Nanobody design against a four helix bundle protein from Bacteroidota

Target sequence: MSGKIERFEDLTCWQSARDLVKLVFIHSRQGELSHDWDMRSQLKRAALSSQNNIAEGFCRYYKNEFIRFLDIAQSSVGEIQSMCYNLEDLDYLPVEAIEEIRSKATETRSRTLGLIRYLSTGRKTSENNPNA

Starting nanobody, numbered sequentially along the chain: QVQLVESGGGLVQAGGSLRLSCAASGRNVIIEALGWFRQAPGKERDIVAAILGSGGSKYYADSVKGRFTISRDNAKNTVYLQMNSLKPEDTAVYYCNALYLKRGSIDLEQSWGQGTQVTVSS

Predicted complex (target, then binder):
């Protein structure tokens, strides 16, 4: 009788980060964004950082390490949120595509911060605890 | 919205055991975590133990590791806290907590039970 393997894939913040990665990679192939290697590369790295830091933190034994990796993940999504203004200002993507990325980034960051706050309840904040 | 119904608190002598249960119910929600927090008189509410996702990651406060065990019945959305080797410093109001996402929402929300008193006498 096999048991169900419990995994980081069950976290809604990870699921949202995975969707954000997909959107960033798909939309990086279109519009003027496709010609800006630097912006495209930074978006992709930030998206992957968010997904991978959630997964890596989940694999850590200690709660405080998990919180630290979640903080890195949410900060990486913040970079995407910032770059969405640049995509908009430069007409790098259709408005619909920018809004897909922005909406998924907001969702991803919100869920990641919610998990940080949950895990941090009752613990005195360190300098690394994000304001959410 | 998630509703939480706690049971199992009471008075017990040091070294004794208690089992807390908390049933979570709600429509159109995803339960991200279920767990237990406690608040002793004059202290802030602290996490005791939590189960993330469908039951894979379990976290315990250092003060309860090895003595308390959290478990979850996914079919009933019920979380249990088995408390063994109880000490007077475990005396507190114990609160069930759910971290959840409403369908269509971007924000995780928390819901709290009413609390159940656990008193450990010397």
């Amino acid at each position: 009788m096999s048991g169900k393997i419990e995994r980081f894939e069950d976290l809604t913040c990870w699921q949202s980060a995975r969707d954000l990665v997909k959107l960033v990679f798909i939309h990086s192939r279109q519009g003027e964004l496709s010609h800006d290697w630097d912006m495209r590369s930074q978006l992709k790295r930030a998206a992957l950082s968010s997904q991978n830091n959630i997964a890596e933190g989940f694999c850590r034994y200690y709660k405080n390490e998990f919180i630290r990796f979640l903080d890195i993940a949410q900060s990486s999504v913040g970079e995407i949120q910032s770059m969405c203004y640049n995509l908009e200002d430069l007409d790098y993507l259709p408005v619909e595509a920018i809004e897909e990325i922005r909406s998924k980034a907001t969702e991803t960051r919100s869920r990641t911060l919610g998990l940080i706050r949950y895990l941090s309840t009752g613990r005195k904040t360190s300098e690394n605890n994000p304001n959410a | 919205q998630v509703q939480l119904v706690e049971s199992g608190g009471g008075l017990v002598q040091a070294g004794g055991s208690l089992r807390l249960s908390c049933a979570a119910s709600g429509r159109n929600v995803i339960i991200e975590a279920l767990g237990w927090f406690r608040q002793a008189p004059g202290k802030e509410r602290d996490i005791v133990a939590a189960i993330l996702g469908s039951g894979g990651s379990k976290y315990y406060a250092d003060s309860v590791k090895g003595r308390f065990t959290i478990s979850r019945d996914n079919a009933k959305n019920t979380v249990y806290l088995q408390m063994n080797s109880l000490k007077p410093e475990d005396t507190a109001v114990y609160y069930c907590n759910a971290l959840y996402l409403k369908r269509g929402s971007i924000d995780l929300e928390q819901s709290w039970g009413q609390g159940t008193q656990v008193t450990v006498s010397s």

All structures and binding effects here are model predictions, and experiments might show something different.

The first mutant changes the nanobody's Gly56 to Lys in CDR2 and Leu108 to Ile in CDR3. Gly56 has no steady contact, while Leu108 lies against target Arg111 and Gly114. The pair is predicted to be neutral, so the starting design remains the current lead. Lys56 makes a backbone hydrogen bond to target Glu6, and Ile108 keeps only the Gly114 contact, so a small gain and loss may cancel.

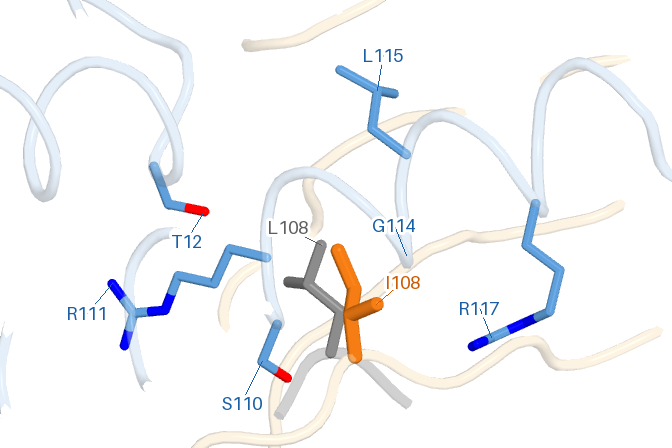
Leu108 to Ile near target Arg111 and Gly114, with the old side chain gray, the new one orange and target residues blue. Here and below, any dashes link polar atoms that lie close in one sampled model; some don't hold up in repeat predictions, and the text doesn't count them.

Gly35 to Phe adds a ring to CDR1 where the glycine only grazes target Tyr118. Predicted affinity falls. The mutant has no reliable binding pose, possibly because the ring takes space that the tyrosine needs.

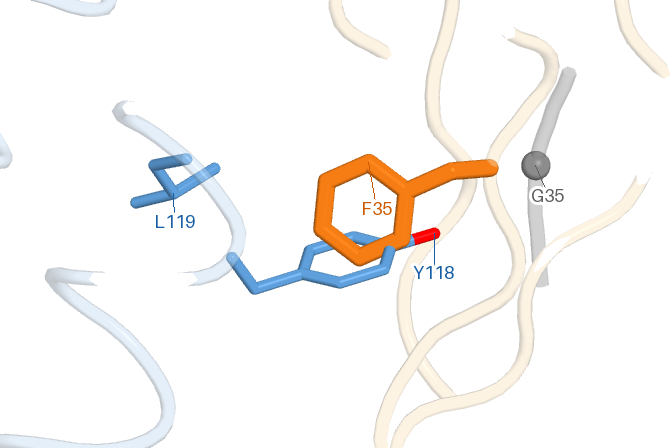
Gly35 to Phe, overlaid on the earlier pose, beside target Tyr118 and Leu119.

Ser54 to Ile in CDR2 comes with Leu99 to Phe in CDR3. The serine brushes target Asp10, and the leucine rests on target Leu115 and Tyr118. This mutant underperforms in silico. It cannot be placed with confidence; crowding against the target helix by Phe99 is plausible, but either replacement could be responsible.

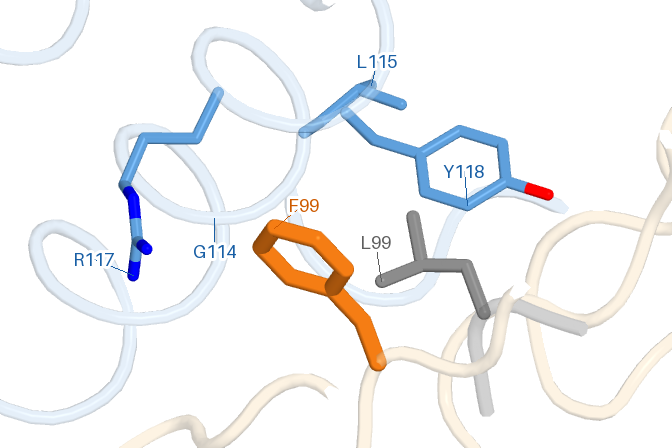
Leu99 to Phe near target Gly114, Leu115 and Tyr118.

Ser54 to Tyr alone enlarges the side chain that brushes target Asp10. Predicted affinity is about unchanged, and the starting design stays. The tyrosine makes only glancing contact with target Lys4, suggesting an edge position with room for a ring but little for it to grip.

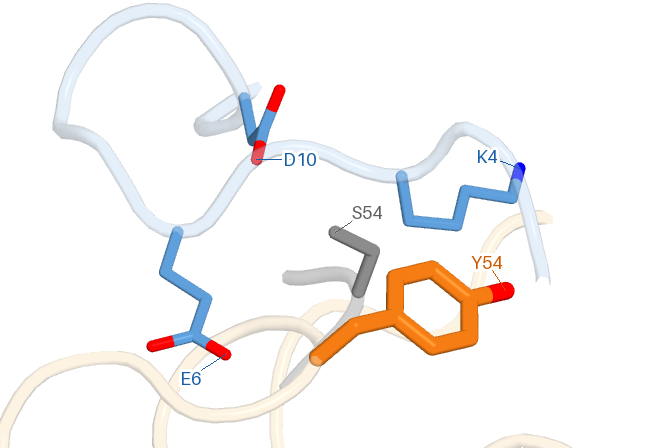
Ser54 to Tyr near target Lys4, Glu6 and Asp10.

Gly35 to Phe returns alongside Leu108 to Asn, altering the glycine beside target Tyr118 and the leucine on target Arg111 and Gly114. The combination is expected to reduce affinity. No dependable pose emerges, as with Phe35 alone, so little can be inferred about Asn108.

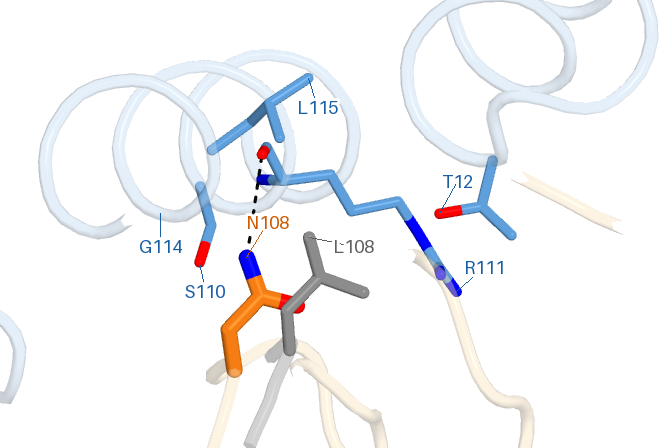
Leu108 to Asn near target Ser110, Arg111 and Gly114.

Glu32 to Asp shortens an acidic CDR1 side chain that touches target Leu11 and Thr12 and hydrogen bonds to the threonine's side chain and backbone. Predicted affinity rises sharply, and this mutant becomes the current lead. Asp32 still hydrogen bonds to Thr12 and adds a salt bridge with target Arg111. Elsewhere, the nanobody's Ile47 meets target Tyr118 and its Ser57 moves from target Phe58 to Asp10, while CDR3 gives up contacts from Asp107 to target Ser110 and from Leu108 to target Gly114. The shorter side chain may let the whole nanobody seat better.

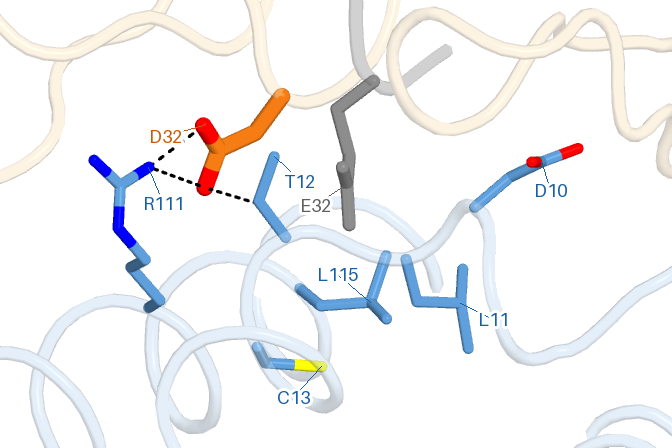
Glu32 to Asp near target Leu11, Thr12 and Arg111.

Ala33 to Val in CDR1 is paired with Gln110 to Glu in CDR3. Both original residues lie against target Tyr118, and the glutamine also hydrogen bonds to target Thr121. The pair is predicted to be strongly deleterious. Val33 keeps the tyrosine contact, while Glu110 trades both of its partners for a salt bridge with target Arg123. In the framework, Trp112 loses target Thr121 and Asp46 loses its salt bridge with target Lys63. The new charge pair probably does not repay the disturbed packing, though the larger valine may share the blame.

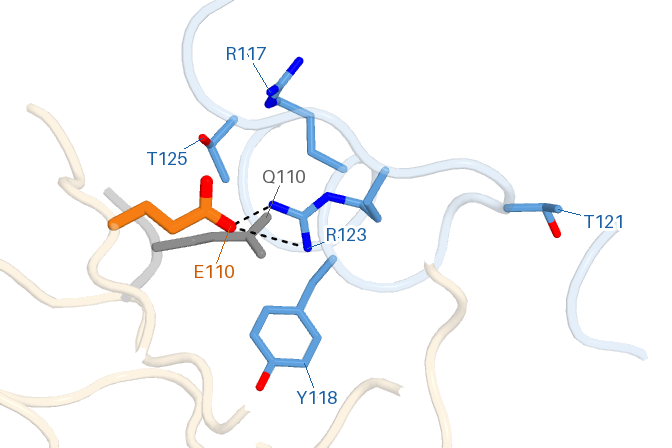
Gln110 to Glu near target Tyr118, Thr121 and Arg123.

Leu108 to Tyr replaces a side chain that now sits on target Ser110 and Arg111. Predicted affinity decreases. The tyrosine keeps both contacts, reaches target Gly114 and hydrogen bonds to Arg111, so the contacts do not explain the decline.

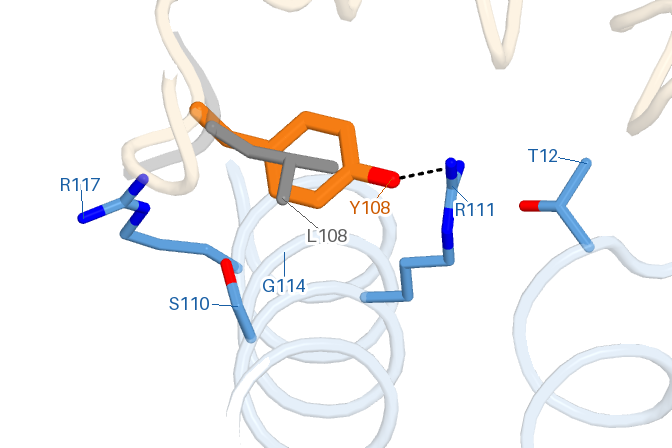
Leu108 to Tyr near target Ser110, Arg111 and Gly114.

The next mutant combines Asp32 to Asn with Ser57 to Asn in CDR2. Asp32 engages target Thr12 and Arg111, while Ser57 hydrogen bonds to target Asp10 and the backbone of target Arg7. It underperforms the current lead in silico. The pose shifts: Asn32 holds Thr12 without the salt bridge, and Asn57 turns to target Phe58. The nanobody's Ile47 and Leu52 also leave target Tyr118 and Leu11, respectively. Losing the charge, the serine's hydrogen bonds or both could account for the result.

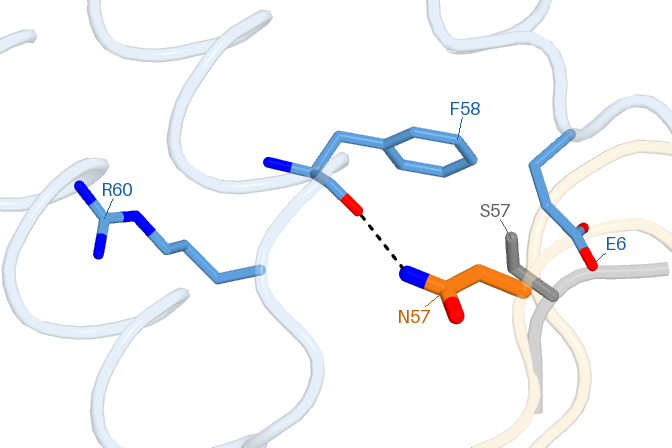
Ser57 to Asn near target Glu6, Phe58 and Arg60, with the old binder overlaid on the new pose.

Tyr59 to Gln in CDR2 and Gln110 to Asp alter residues resting on target Lys63 and on target Tyr118 and Thr121, respectively. Predicted affinity falls steeply. No trustworthy pose is found. Removing a ring and shortening the glutamine may weaken separate supports, and their effects cannot be told apart.

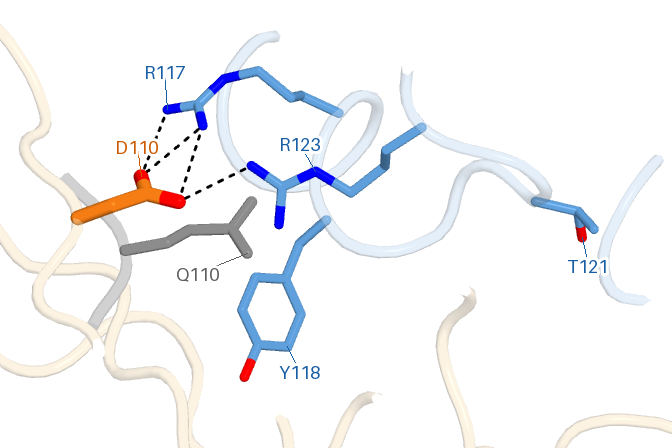
Gln110 to Asp near target Tyr118, Thr121 and Arg123.

Gly55 to Lys puts a positive charge in CDR2, where the glycine makes slight contact with target Asp10. The replacement is predicted to be deleterious. Lys55 lies against Asp10 without forming a salt bridge. The loop may depend on glycine's backbone freedom, a cost that contacts would not reveal.

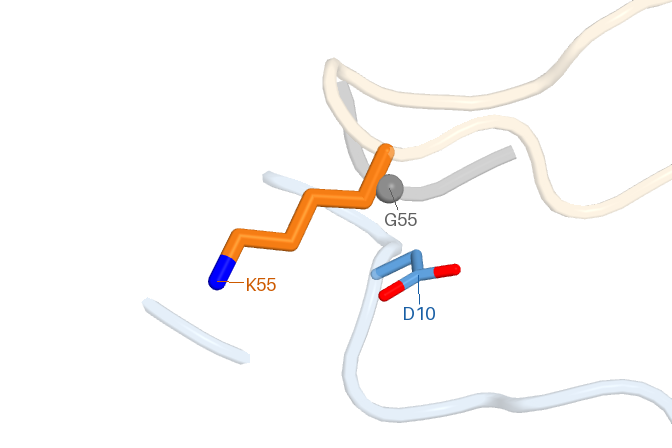
Gly55 to Lys beside target Asp10.

Tyr59 to Asp and Leu108 to Glu place acids where the old side chains lie on target Lys63 and on target Ser110 and Arg111, respectively. Together they are expected to reduce affinity greatly. Asp59 forms a salt bridge with Lys63, but the nanobody's Asp46 loses its own. Glu108 touches Arg111 without a salt bridge, and the nanobody's Ile47 and Ser57 lose target Tyr118 and Arg7. These basic target residues may be better used as packing surfaces, since their side chains have long nonpolar stems.

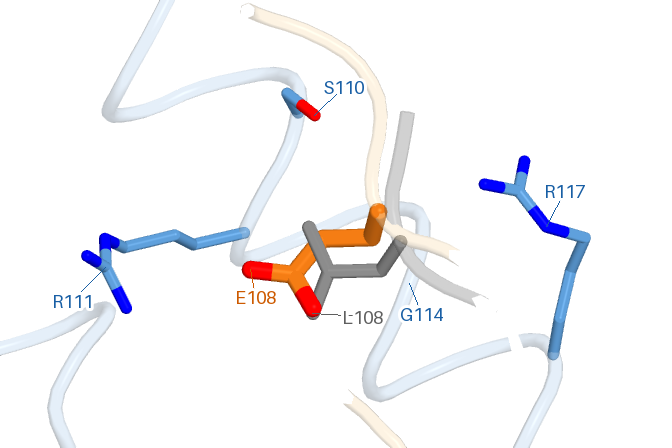
Leu108 to Glu near target Ser110, Arg111 and Gly114.

Ala98 to Leu enlarges a CDR3 residue that scarcely reaches target Tyr118. Predicted affinity drops sharply. The mutant has no reliable pose. This side chain probably points into the nanobody's core, where extra bulk could distort the base of the loop.

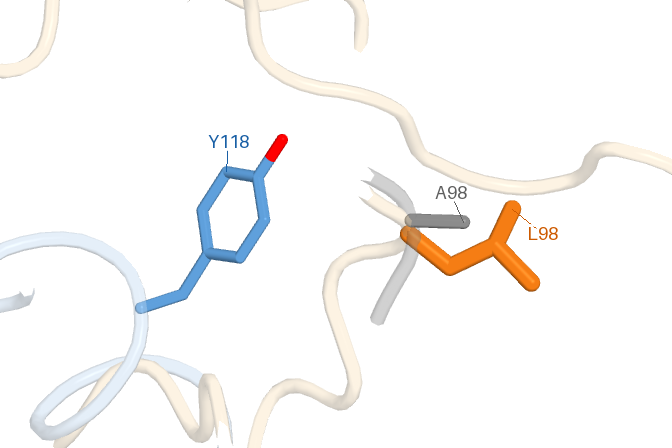
Ala98 to Leu, overlaid on the earlier pose, near target Tyr118.

Ser54 to Thr and Tyr59 to Phe modify the serine brushing target Asp10 and the ring on target Lys63. The pair is expected to enhance affinity and becomes the current lead. Thr54 makes a backbone-to-backbone hydrogen bond with Asp10 and also hydrogen bonds to target Gln15. Phe59 keeps Lys63 and reaches target Leu119, a nonpolar neighbor that may suit a ring without a hydroxyl. The nanobody's Glu44, Lys58 and Asp62 gain contacts with target Gly122, Glu6 and Tyr62, respectively. Either replacement could supply the benefit.

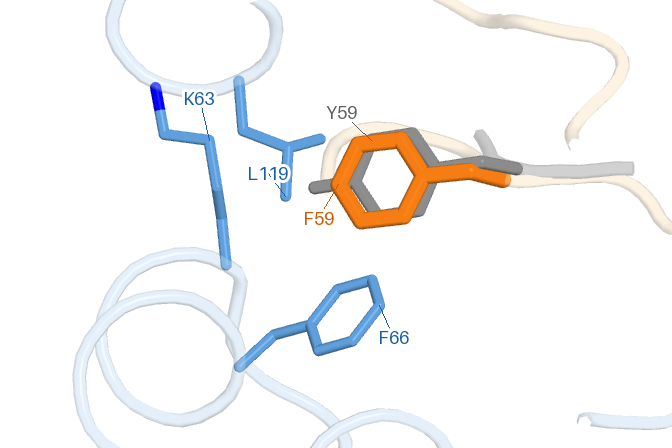
Tyr59 to Phe near target Lys63, Phe66 and Leu119.

Leu101 to Arg changes a CDR3 residue that only skims target Arg111. Predicted affinity increases, making this the current lead. Arg101 sits near the like charge of Arg111, the nanobody's Asp32 loses its salt bridge there, and its Leu108 leaves target Ser110. Framework Ile47 gains target Leu119, but the contacts offer no clear explanation. The result does suggest that the Asp32 salt bridge is dispensable.

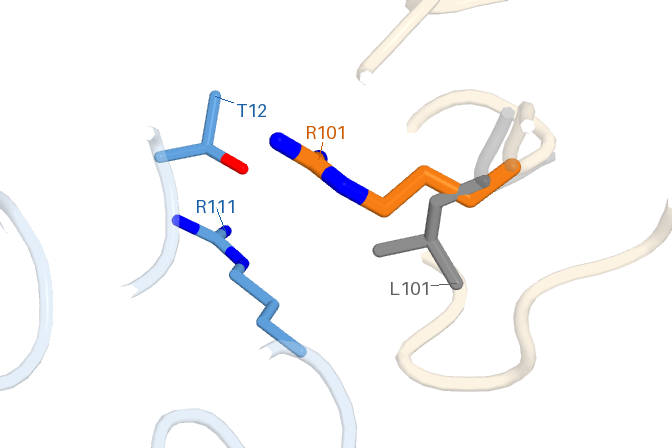
Leu101 to Arg near target Thr12 and Arg111.

Ser57 to Arg is combined with Asp107 to Asn in CDR3. The serine hydrogen bonds to target Arg7 and Asp10, whereas the aspartate hardly meets target Ser110. This mutant underperforms by a wide margin in silico. Its pose is uncertain. Arginine may be too large for the serine's site, which fits the earlier result with Asn57, although neither was tested alone.

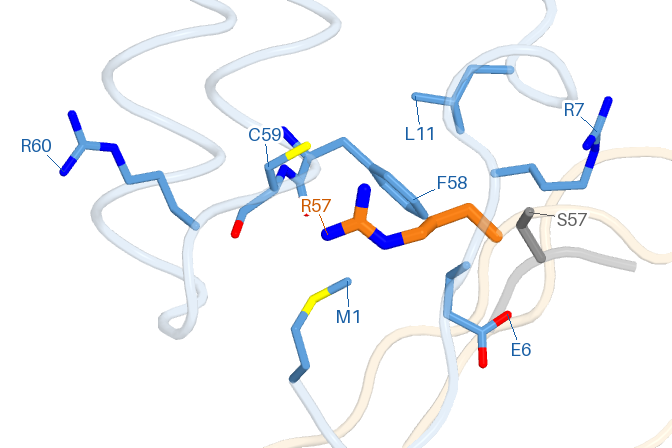
Ser57 to Arg, overlaid on the earlier pose, near target Glu6, Arg7 and Phe58.

Leu99 to Ile moves the branch point of a side chain now resting on target Gly114 and Tyr118. The change is predicted to be strongly deleterious. No convincing pose is obtained. Since the two residues match in size and are both nonpolar, shape probably matters here, consistent with the earlier mutant carrying Phe99.

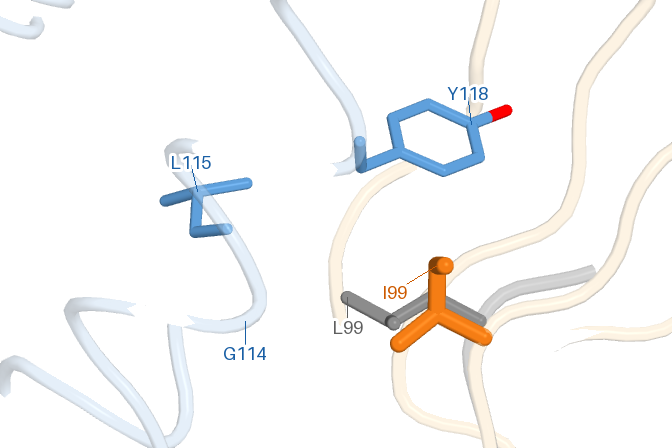
Leu99 to Ile near target Gly114, Leu115 and Tyr118.

Gly56 to Tyr and Lys58 to Ala both lie in CDR2. The glycine grazes target Glu6 and Asp10; the lysine touches Glu6, bonds to it through its backbone and sits near the like charge of target Lys4. Predicted affinity rises, and the pair joins the current lead. Tyr56 lies against Lys4 and makes a backbone hydrogen bond to Asp10, while Ala58 keeps the bond to Glu6. The nanobody's Ala50 and Leu52 gain target Tyr118 and Leu115, respectively. Added ring packing and relief of repulsion may both contribute.

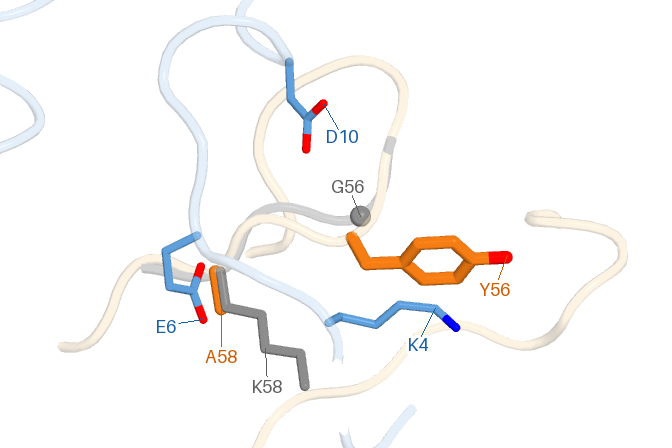
Gly56 to Tyr and Lys58 to Ala near target Lys4, Glu6 and Asp10.

The best design overall carries Asp32, Thr54, Tyr56, Ala58, Phe59 and Arg101. It far outperforms the starting nanobody in silico, and its interface is modelled with confidence.

Final sequence: QVQLVESGGGLVQAGGSLRLSCAASGRNVIIDALGWFRQAPGKERDIVAAILGTGYSAFYADSVKGRFTISRDNAKNTVYLQMNSLKPEDTAVYYCNALYRKRGSIDLEQSWGQGTQVTVSS

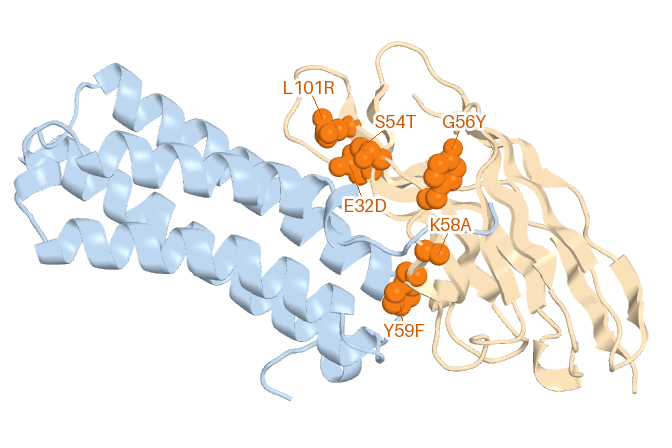
The final complex, with the target pale blue, the binder pale orange and side chains that differ from the start as orange spheres.

The predictions favor a binder that closely surrounds target Tyr118, using Ala33, Gly35, Phe37, Ile47, Ala50, Asn97, Leu99 and Gln110. They support keeping nanobody positions 35 and 98 small and position 99 a leucine. Leu108 suits target Ser110 and Arg111, and neutral Gln110 appears to suit target Thr121, although its alternatives were tested only in pairs.

At target Thr12, the predictions prefer the short acid Asp32 to glutamate. The target's N-terminal loop, from Lys4 to Asp10, seems to want hydrogen bonds from a CDR2 with Thr54, flexible Gly55 and small Ser57, plus a ring at 56 and an uncharged residue at 58. Nonpolar Leu52 and Phe59 cover the patch formed by target Leu11, Lys63, Phe66, Leu115 and Leu119. The preferences at 54 and 56 through 59 rest on paired replacements, and Arg101 is favored for no evident reason.

The predictions discourage added bulk at nanobody positions 35, 98 and 108, and trading packing residues for acids merely because a target lysine or arginine is near. Every mutant with an acid at 59, 108 or 110 has much lower predicted affinity, even when a new salt bridge forms.